Engineer: The target is a DUF2630 family protein from Nocardioides: MADDITDNDTRTELDRVEAQIADLRQTVRDLRAGLNDAGPTDPQDRSLVLSQAEEQEAIIGQLERRRDHLRDRLGPG

The starting minibinder is: SDELFELLVRLAEKIARRYGATGMEAYRTPFGFLIAKIRADDELIIIQIQKGRAYIIFSDPEKPFLALTLEEVRELVAQ

Computed backbone of the complex, before any changes:
Amino acid sequence: MADDITDNDTRTELDRVEAQIADLRQTVRDLRAGLNDAGPTDPQDRSLVLSQAEEQEAIIGQLERRRDHLRDRLGPG
Amino acid sequence: SDELFELLVRLAEKIARRYGATGMEAYRTPFGFLIAKIRADDELIIIQIQKGRAYIIFSDPEKPFLALTLEEVRELVAQ
Repeated sequence: MADDITDNDTRTELDRVEAQIADLRQTVRDLRAGLNDAGPTDPQDRSLVLSQAEEQEAIIGQLERRRDHLRDRLGPG
Repeated sequence: SDELFELLVRLAEKIARRYGATGMEAYRTPFGFLIAKIRADDELIIIQIQKGRAYIIFSDPEKPFLALTLEEVRELVAQ
């Protein structure tokens, strides 16, 4: 009973974390693609966009560590 | 909008007080994201508002990823 409730909460958070990782990865891809396509040409504006893409990549890394933590909590089986 | 940014700042201030922050900054990104960064000792706490939700992300992987609706945020900051 208690293990089932804990596993359900962990699986719910894991689903949300995985969904956010996927969403942010798409956002980063769109940001980087936009620089090559119709994005800003001014070096300062390009640097700002690159900096924000790098920040989102760092956030994805934090979420990936949380994801791995949650997977470990649930165990291999 | 200015209203969402104010909401971000109020949420960030509440979290900063809860965790004893030593630094806080909030800004808009060129892509419409709203971000706050809160430093508390060795912890970095990121609040990101996008697509009608607020996300709270801790650098400590043992702390939960939190996803809040804007209504939940409004309730939290009204306390």

Analyst: All structures and binding outcomes here are computed predictions, not measurements.

Engineer: What does Pro61→Asp do in a binder loop?

Analyst: It ranks far worse. Proline rests against target Arg65 and has a backbone hydrogen bond with target Arg66. With aspartate, no reliable complex emerges. Despite the nearby positive charges, proline's rigid shape may matter more than an acid.

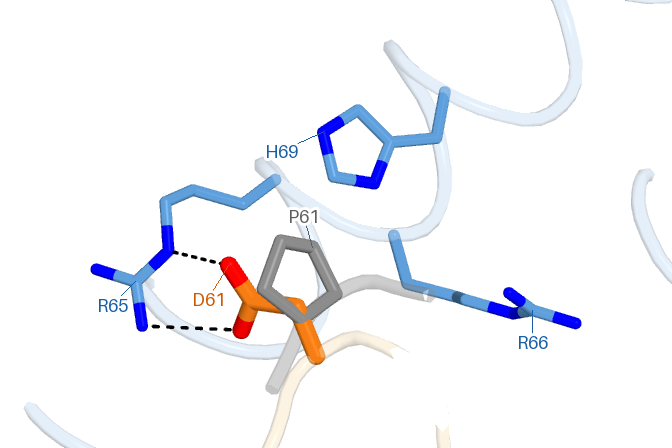
Binder Pro61→Asp, with the old side chain gray, the new one orange, and target Arg65, Arg66 and His69 blue. Each close-up shows one of several predicted models, with close polar atoms joined by dashes; the text counts only contacts that most of the models share.

Engineer: And Phe65→Tyr, further along that loop?

Analyst: Predicted binding is far worse. Phenylalanine nestles against target Arg16, Val17, Gln20 and Leu63, whereas the tyrosine candidate cannot be placed with confidence. This partly greasy site probably accommodates a hydroxyl poorly.

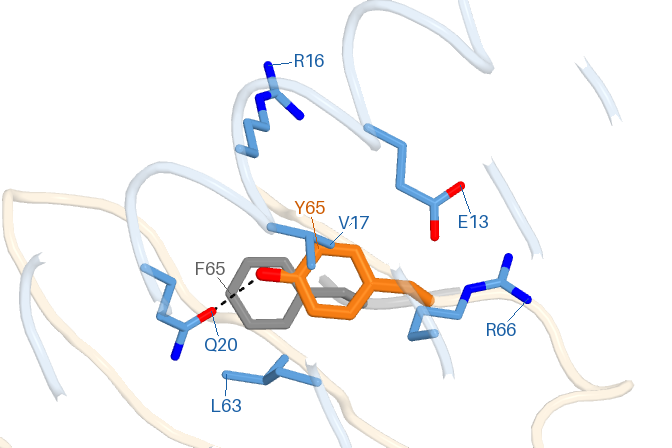
Binder Phe65→Tyr near target Arg16, Val17, Gln20 and Leu63.

Engineer: What about Ile57→Thr, on the binder's fourth strand?

Analyst: It ranks better and becomes the best design so far. Threonine keeps isoleucine's contact with target Leu63 and adds packing and a hydrogen bond to target Gln62. Its methyl and hydroxyl seem suited to this mixed surface. Elsewhere, hydrogen bonds form to target Gln52 and Gln62, though binder Lys51 loses its salt bridge to target Asp23.

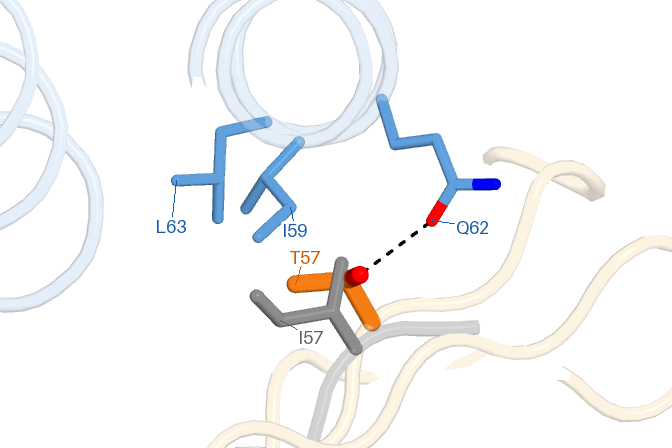
Binder Ile57→Thr beside target Ile59, Gln62 and Leu63.

Engineer: How does Ile35→Ser fare on the second strand?

Analyst: This candidate is predicted to bind worse. Isoleucine grazes target Glu55 and Gln56. Serine hydrogen-bonds to that glutamate, but binder Thr29 and Phe31 lose their hydrogen bonds to target Gln52. The branched side chain may help support the sheet.

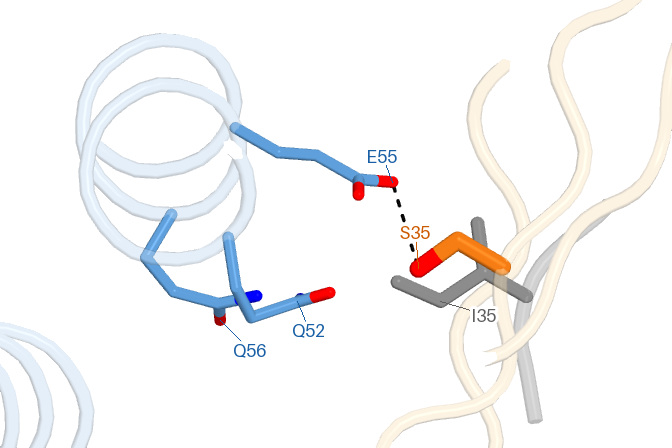
Binder Ile35→Ser with target Gln52, Glu55 and Gln56.

Engineer: Suppose Ile35→Thr comes with Pro61→Leu?

Analyst: Together they rank far worse. Threonine only brushes target Glu55, while leucine preserves proline's contacts and adds packing against target Arg66. Other contacts with target Gln52, Gln56 and Gln62 disappear, and neither change can be blamed alone.

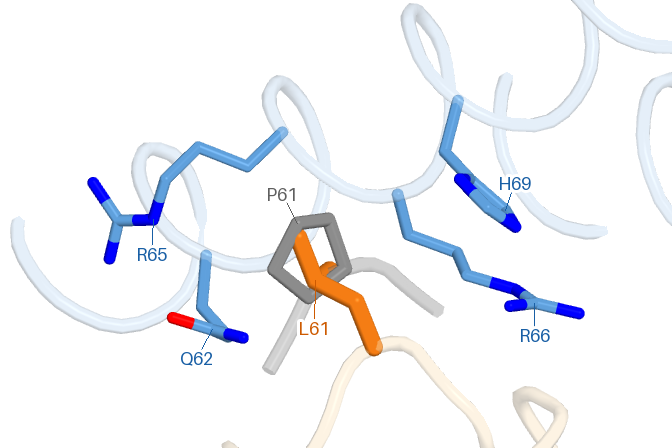
Binder Pro61→Leu near target Gln62, Arg65, Arg66 and His69.

Engineer: What happens with Pro64→Ser in the loop?

Analyst: It ranks worse. Proline lightly touches target Glu13 and Arg66, and serine gains a hydrogen bond to the arginine. A looser loop may outweigh that gain.

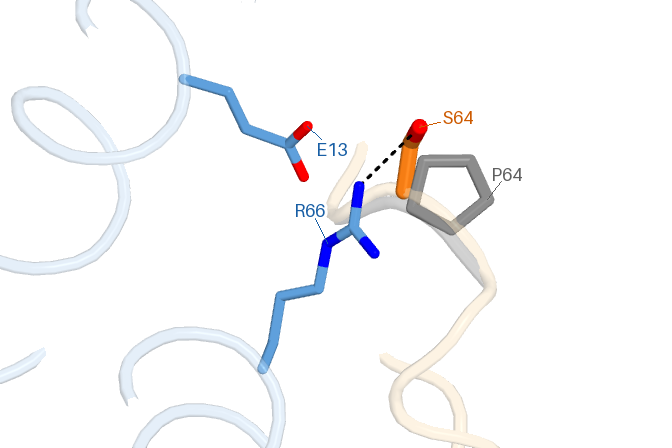
Binder Pro64→Ser with target Glu13 and Arg66.

Engineer: And Phe31→Leu in an earlier loop, with Tyr55→Leu on the fourth strand?

Analyst: The pair is predicted to bind better, and both carry forward. Binder Leu31 still meets target Leu31 and Gln52, without phenylalanine's Val49 contact or backbone bond to Gln52. Binder Leu55, like tyrosine, lies against target Gln20. Binder Lys51 regains its salt bridge and Phe58 gains a backbone bond to target Gln62, while binder Lys37 releases target Glu55. Smaller side chains may let the sheet settle differently, but their effects cannot be separated.

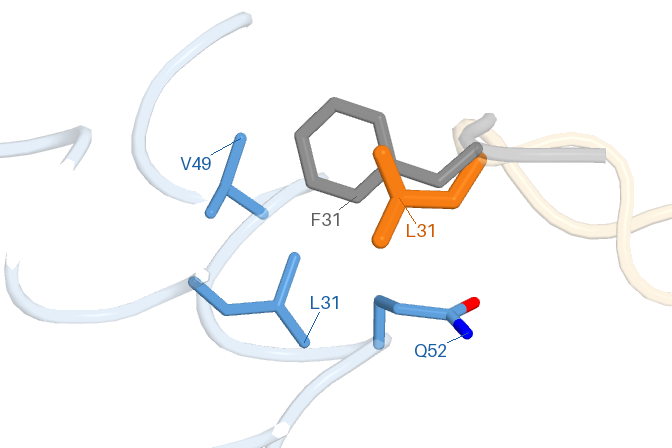
Binder Phe31→Leu beside target Leu31, Val49 and Gln52.

Engineer: What about Leu44→His on the third strand, plus Pro64→Lys?

Analyst: That ranks far worse, and the binder docks differently. Leucine's backbone bond to target Gln62 gives way to histidine contacts with target Gln26 and Asp30, while lysine skims target Ala38. The pair apparently disfavors the original arrangement.

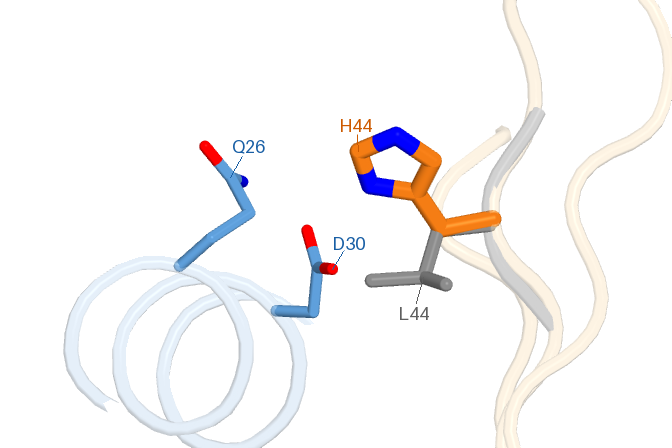
Binder Leu44→His near target Gln26 and Asp30, with the old binder overlaid on the new pose.

Engineer: And Leu44→Thr with Phe58→Leu, on neighboring strands?

Analyst: Binding is predicted to be far worse. Both positions keep their backbone bonds to target Gln62, so the contacts do not explain the drop.

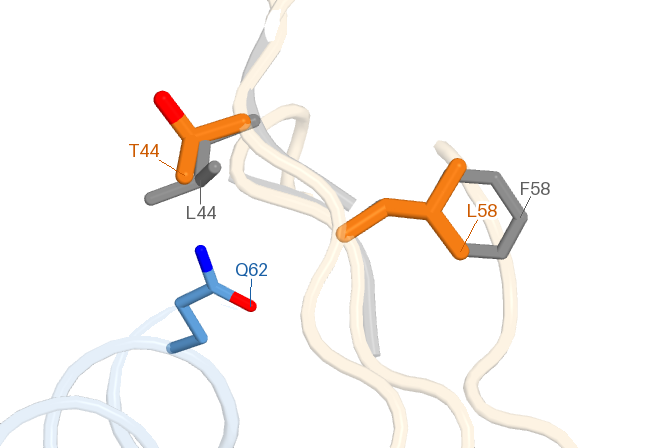
Binder Leu44→Thr and Phe58→Leu with target Gln62.

Engineer: How about Tyr27→Phe on the first strand, with Pro64→Ala?

Analyst: This candidate ranks far worse. Phenylalanine retains packing against target Glu55 but loses tyrosine's hydrogen bond, although binder Lys37 regains its salt bridge there. Alanine makes the same faint contacts as proline. The missing hydroxyl, a more flexible loop, or both could be responsible.

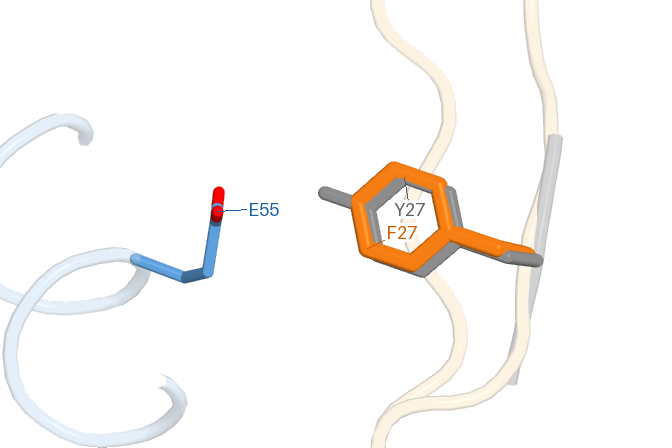
Binder Tyr27→Phe beside target Glu55.

Engineer: What does Tyr19→Glu do in the binder's first helix?

Analyst: It ranks about the same and is not kept. Neither residue makes lasting contact with the target.

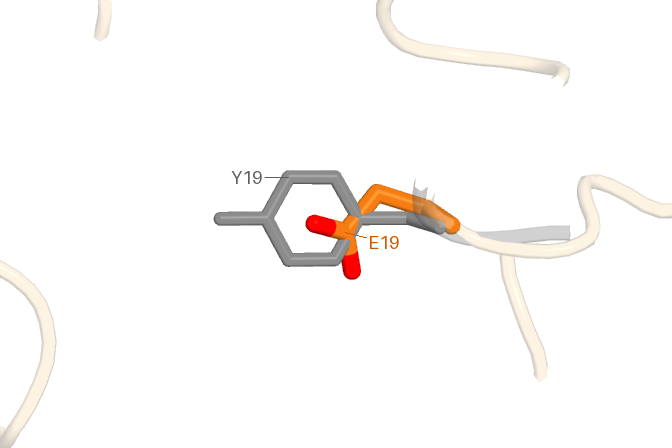
Binder Tyr19→Glu, with no target residue close enough to draw.

Engineer: Back on the fourth strand, what about Thr57→Asn?

Analyst: It is predicted to bind far worse. Threonine's contacts with target Gln62 and Leu63 give way to an uncertain placement of the binder. Isoleucine and threonine both branch near the backbone, which favors strands, so shape probably matters alongside polarity.

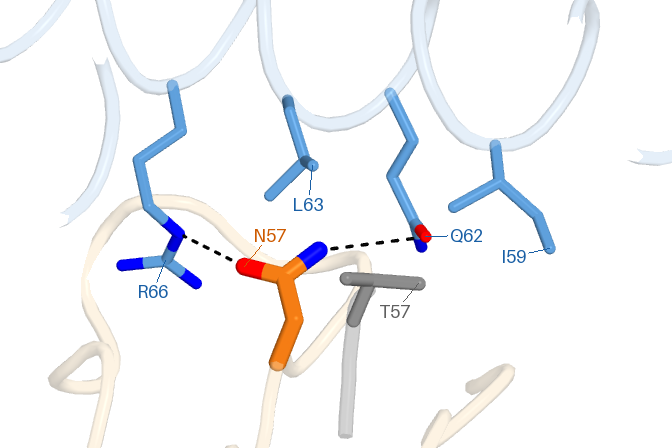
Binder Thr57→Asn near target Ile59, Gln62, Leu63 and Arg66.

Engineer: And Gln50→His on the third strand, with Phe58→His?

Analyst: The combination ranks worse. Binder His58 keeps the backbone bond to target Gln62, but binder His50 loses glutamine's hydrogen bond to target Asp23. Binder Lys51 also lets go of that aspartate, and binder Ile35 stops packing against target Glu55. These losses may contribute, though neither change is isolated.

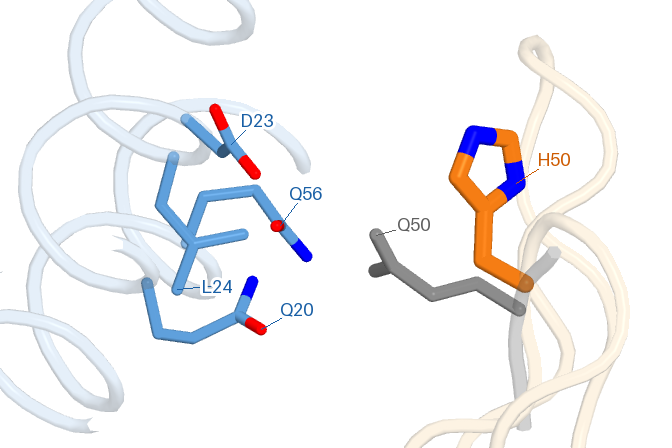
Binder Gln50→His with target Gln20, Asp23, Leu24 and Gln56.

Engineer: How does Lys63→Met fare in the loop?

Analyst: Predicted binding is essentially unchanged, so lysine stays. Both residues have a backbone hydrogen bond with target Arg66, which may explain the tolerance.

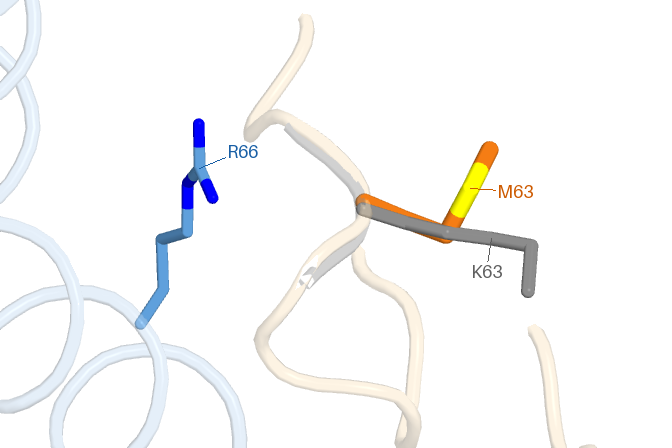
Binder Lys63→Met beside target Arg66.

Engineer: What about Pro64→Gln with Leu66→Asp on the fifth strand?

Analyst: They rank worse. Glutamine presses closer to target Glu13, but binder Phe65 loses its backbone bond to that residue. Binder position 66 has no stable target contact either way, so any cost there is probably indirect.

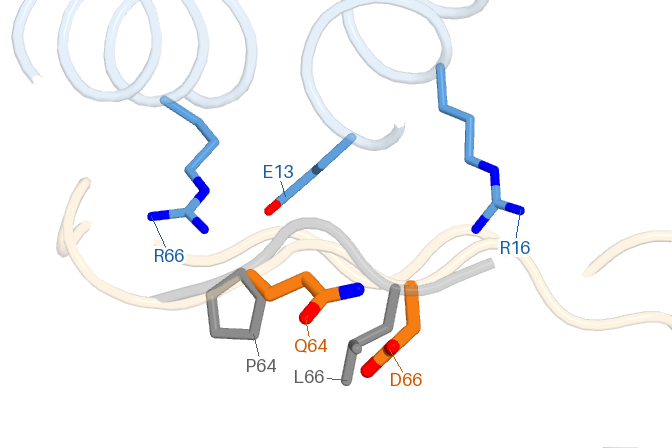
Binder Pro64→Gln and Leu66→Asp near target Glu13, Arg16 and Arg66.

Engineer: And Leu66→Met alone?

Analyst: It ranks level with the best design so far, and leucine stays. Neither hydrophobic side chain steadily engages the target.

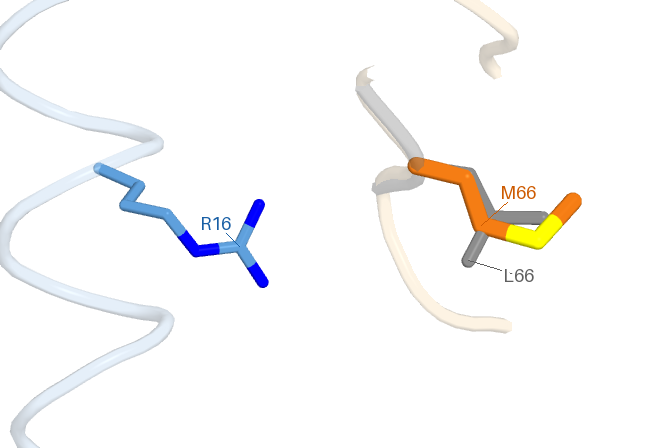
Binder Leu66→Met with target Arg16.

Engineer: What happens with Tyr27→Glu, plus Ala67→Asp on the fifth strand?

Analyst: This candidate is predicted to bind better and becomes the best design so far. Glutamate gives up tyrosine's packing and hydrogen bond and puts a like charge near target Glu55, normally a penalty. Aspartate, like alanine, only grazes target Arg16. The salt bridge from binder Lys37 to target Glu55 returns, but it also returns in candidates that rank worse, so the contacts leave this gain largely unexplained.

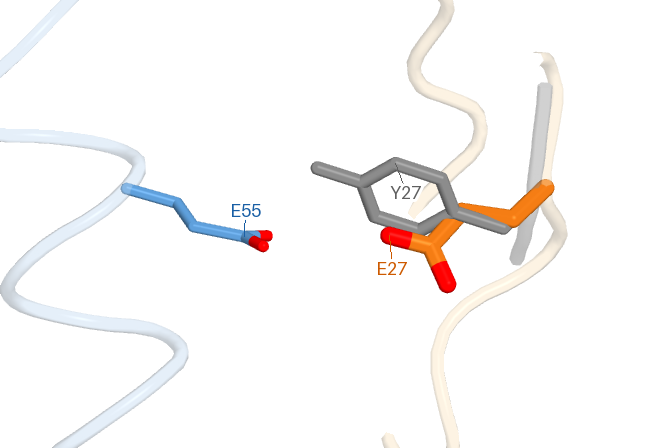
Binder Tyr27→Glu beside target Glu55.

Engineer: From there, what does Asp67→Phe do?

Analyst: The ranking hardly moves, and aspartate stays. Phenylalanine lies against target Arg16 and Gln20, but binder Leu55 loses its contact with that glutamine, perhaps an even trade.

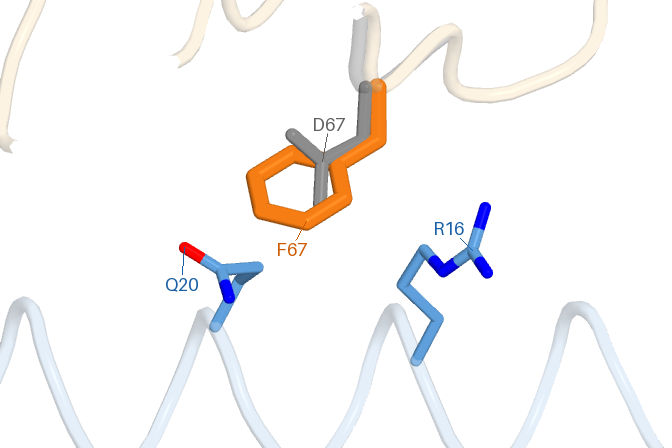
Binder Asp67→Phe near target Arg16 and Gln20.

Engineer: Which design is best overall?

Analyst: The one carrying Tyr27→Glu, Phe31→Leu, Tyr55→Leu, Ile57→Thr and Ala67→Asp ranks far better than the start, with a confidently predicted interface: SDELFELLVRLAEKIARRYGATGMEAERTPLGFLIAKIRADDELIIIQIQKGRALITFSDPEKPFLDLTLEEVRELVAQ

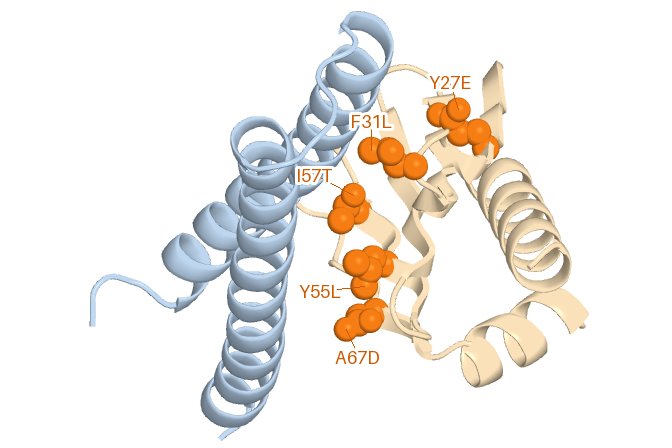
The final complex, with the target pale blue, the binder pale orange, and side chains differing from the start as orange spheres.

Engineer: What does this target want from a binder?

Analyst: The predictions favor a sheet offering both hydrophobic and polar groups to the target's helices. Binder Leu31, Phe33, Ile35, Ile46 and Leu55 supply packing, and Phe65 covers target Val17, Gln20 and Leu63. Small, branched binder Thr57 suits target Gln62, which also bonds to the backbone at binder positions 44 and 58. Binder Thr29, Gln48 and Gln50 hydrogen-bond to target Gln52, Gln56 and Asp23, respectively, while binder Lys37 and Lys51 pair with target Glu55 and Asp23.

On the binder, the predictions also favor keeping Pro61 and Pro64 in the loop that meets target Arg66, and avoiding tyrosine at 65, asparagine at 57 and serine at 35. An added hydrogen bond seems to help only when the shape supporting the other contacts survives.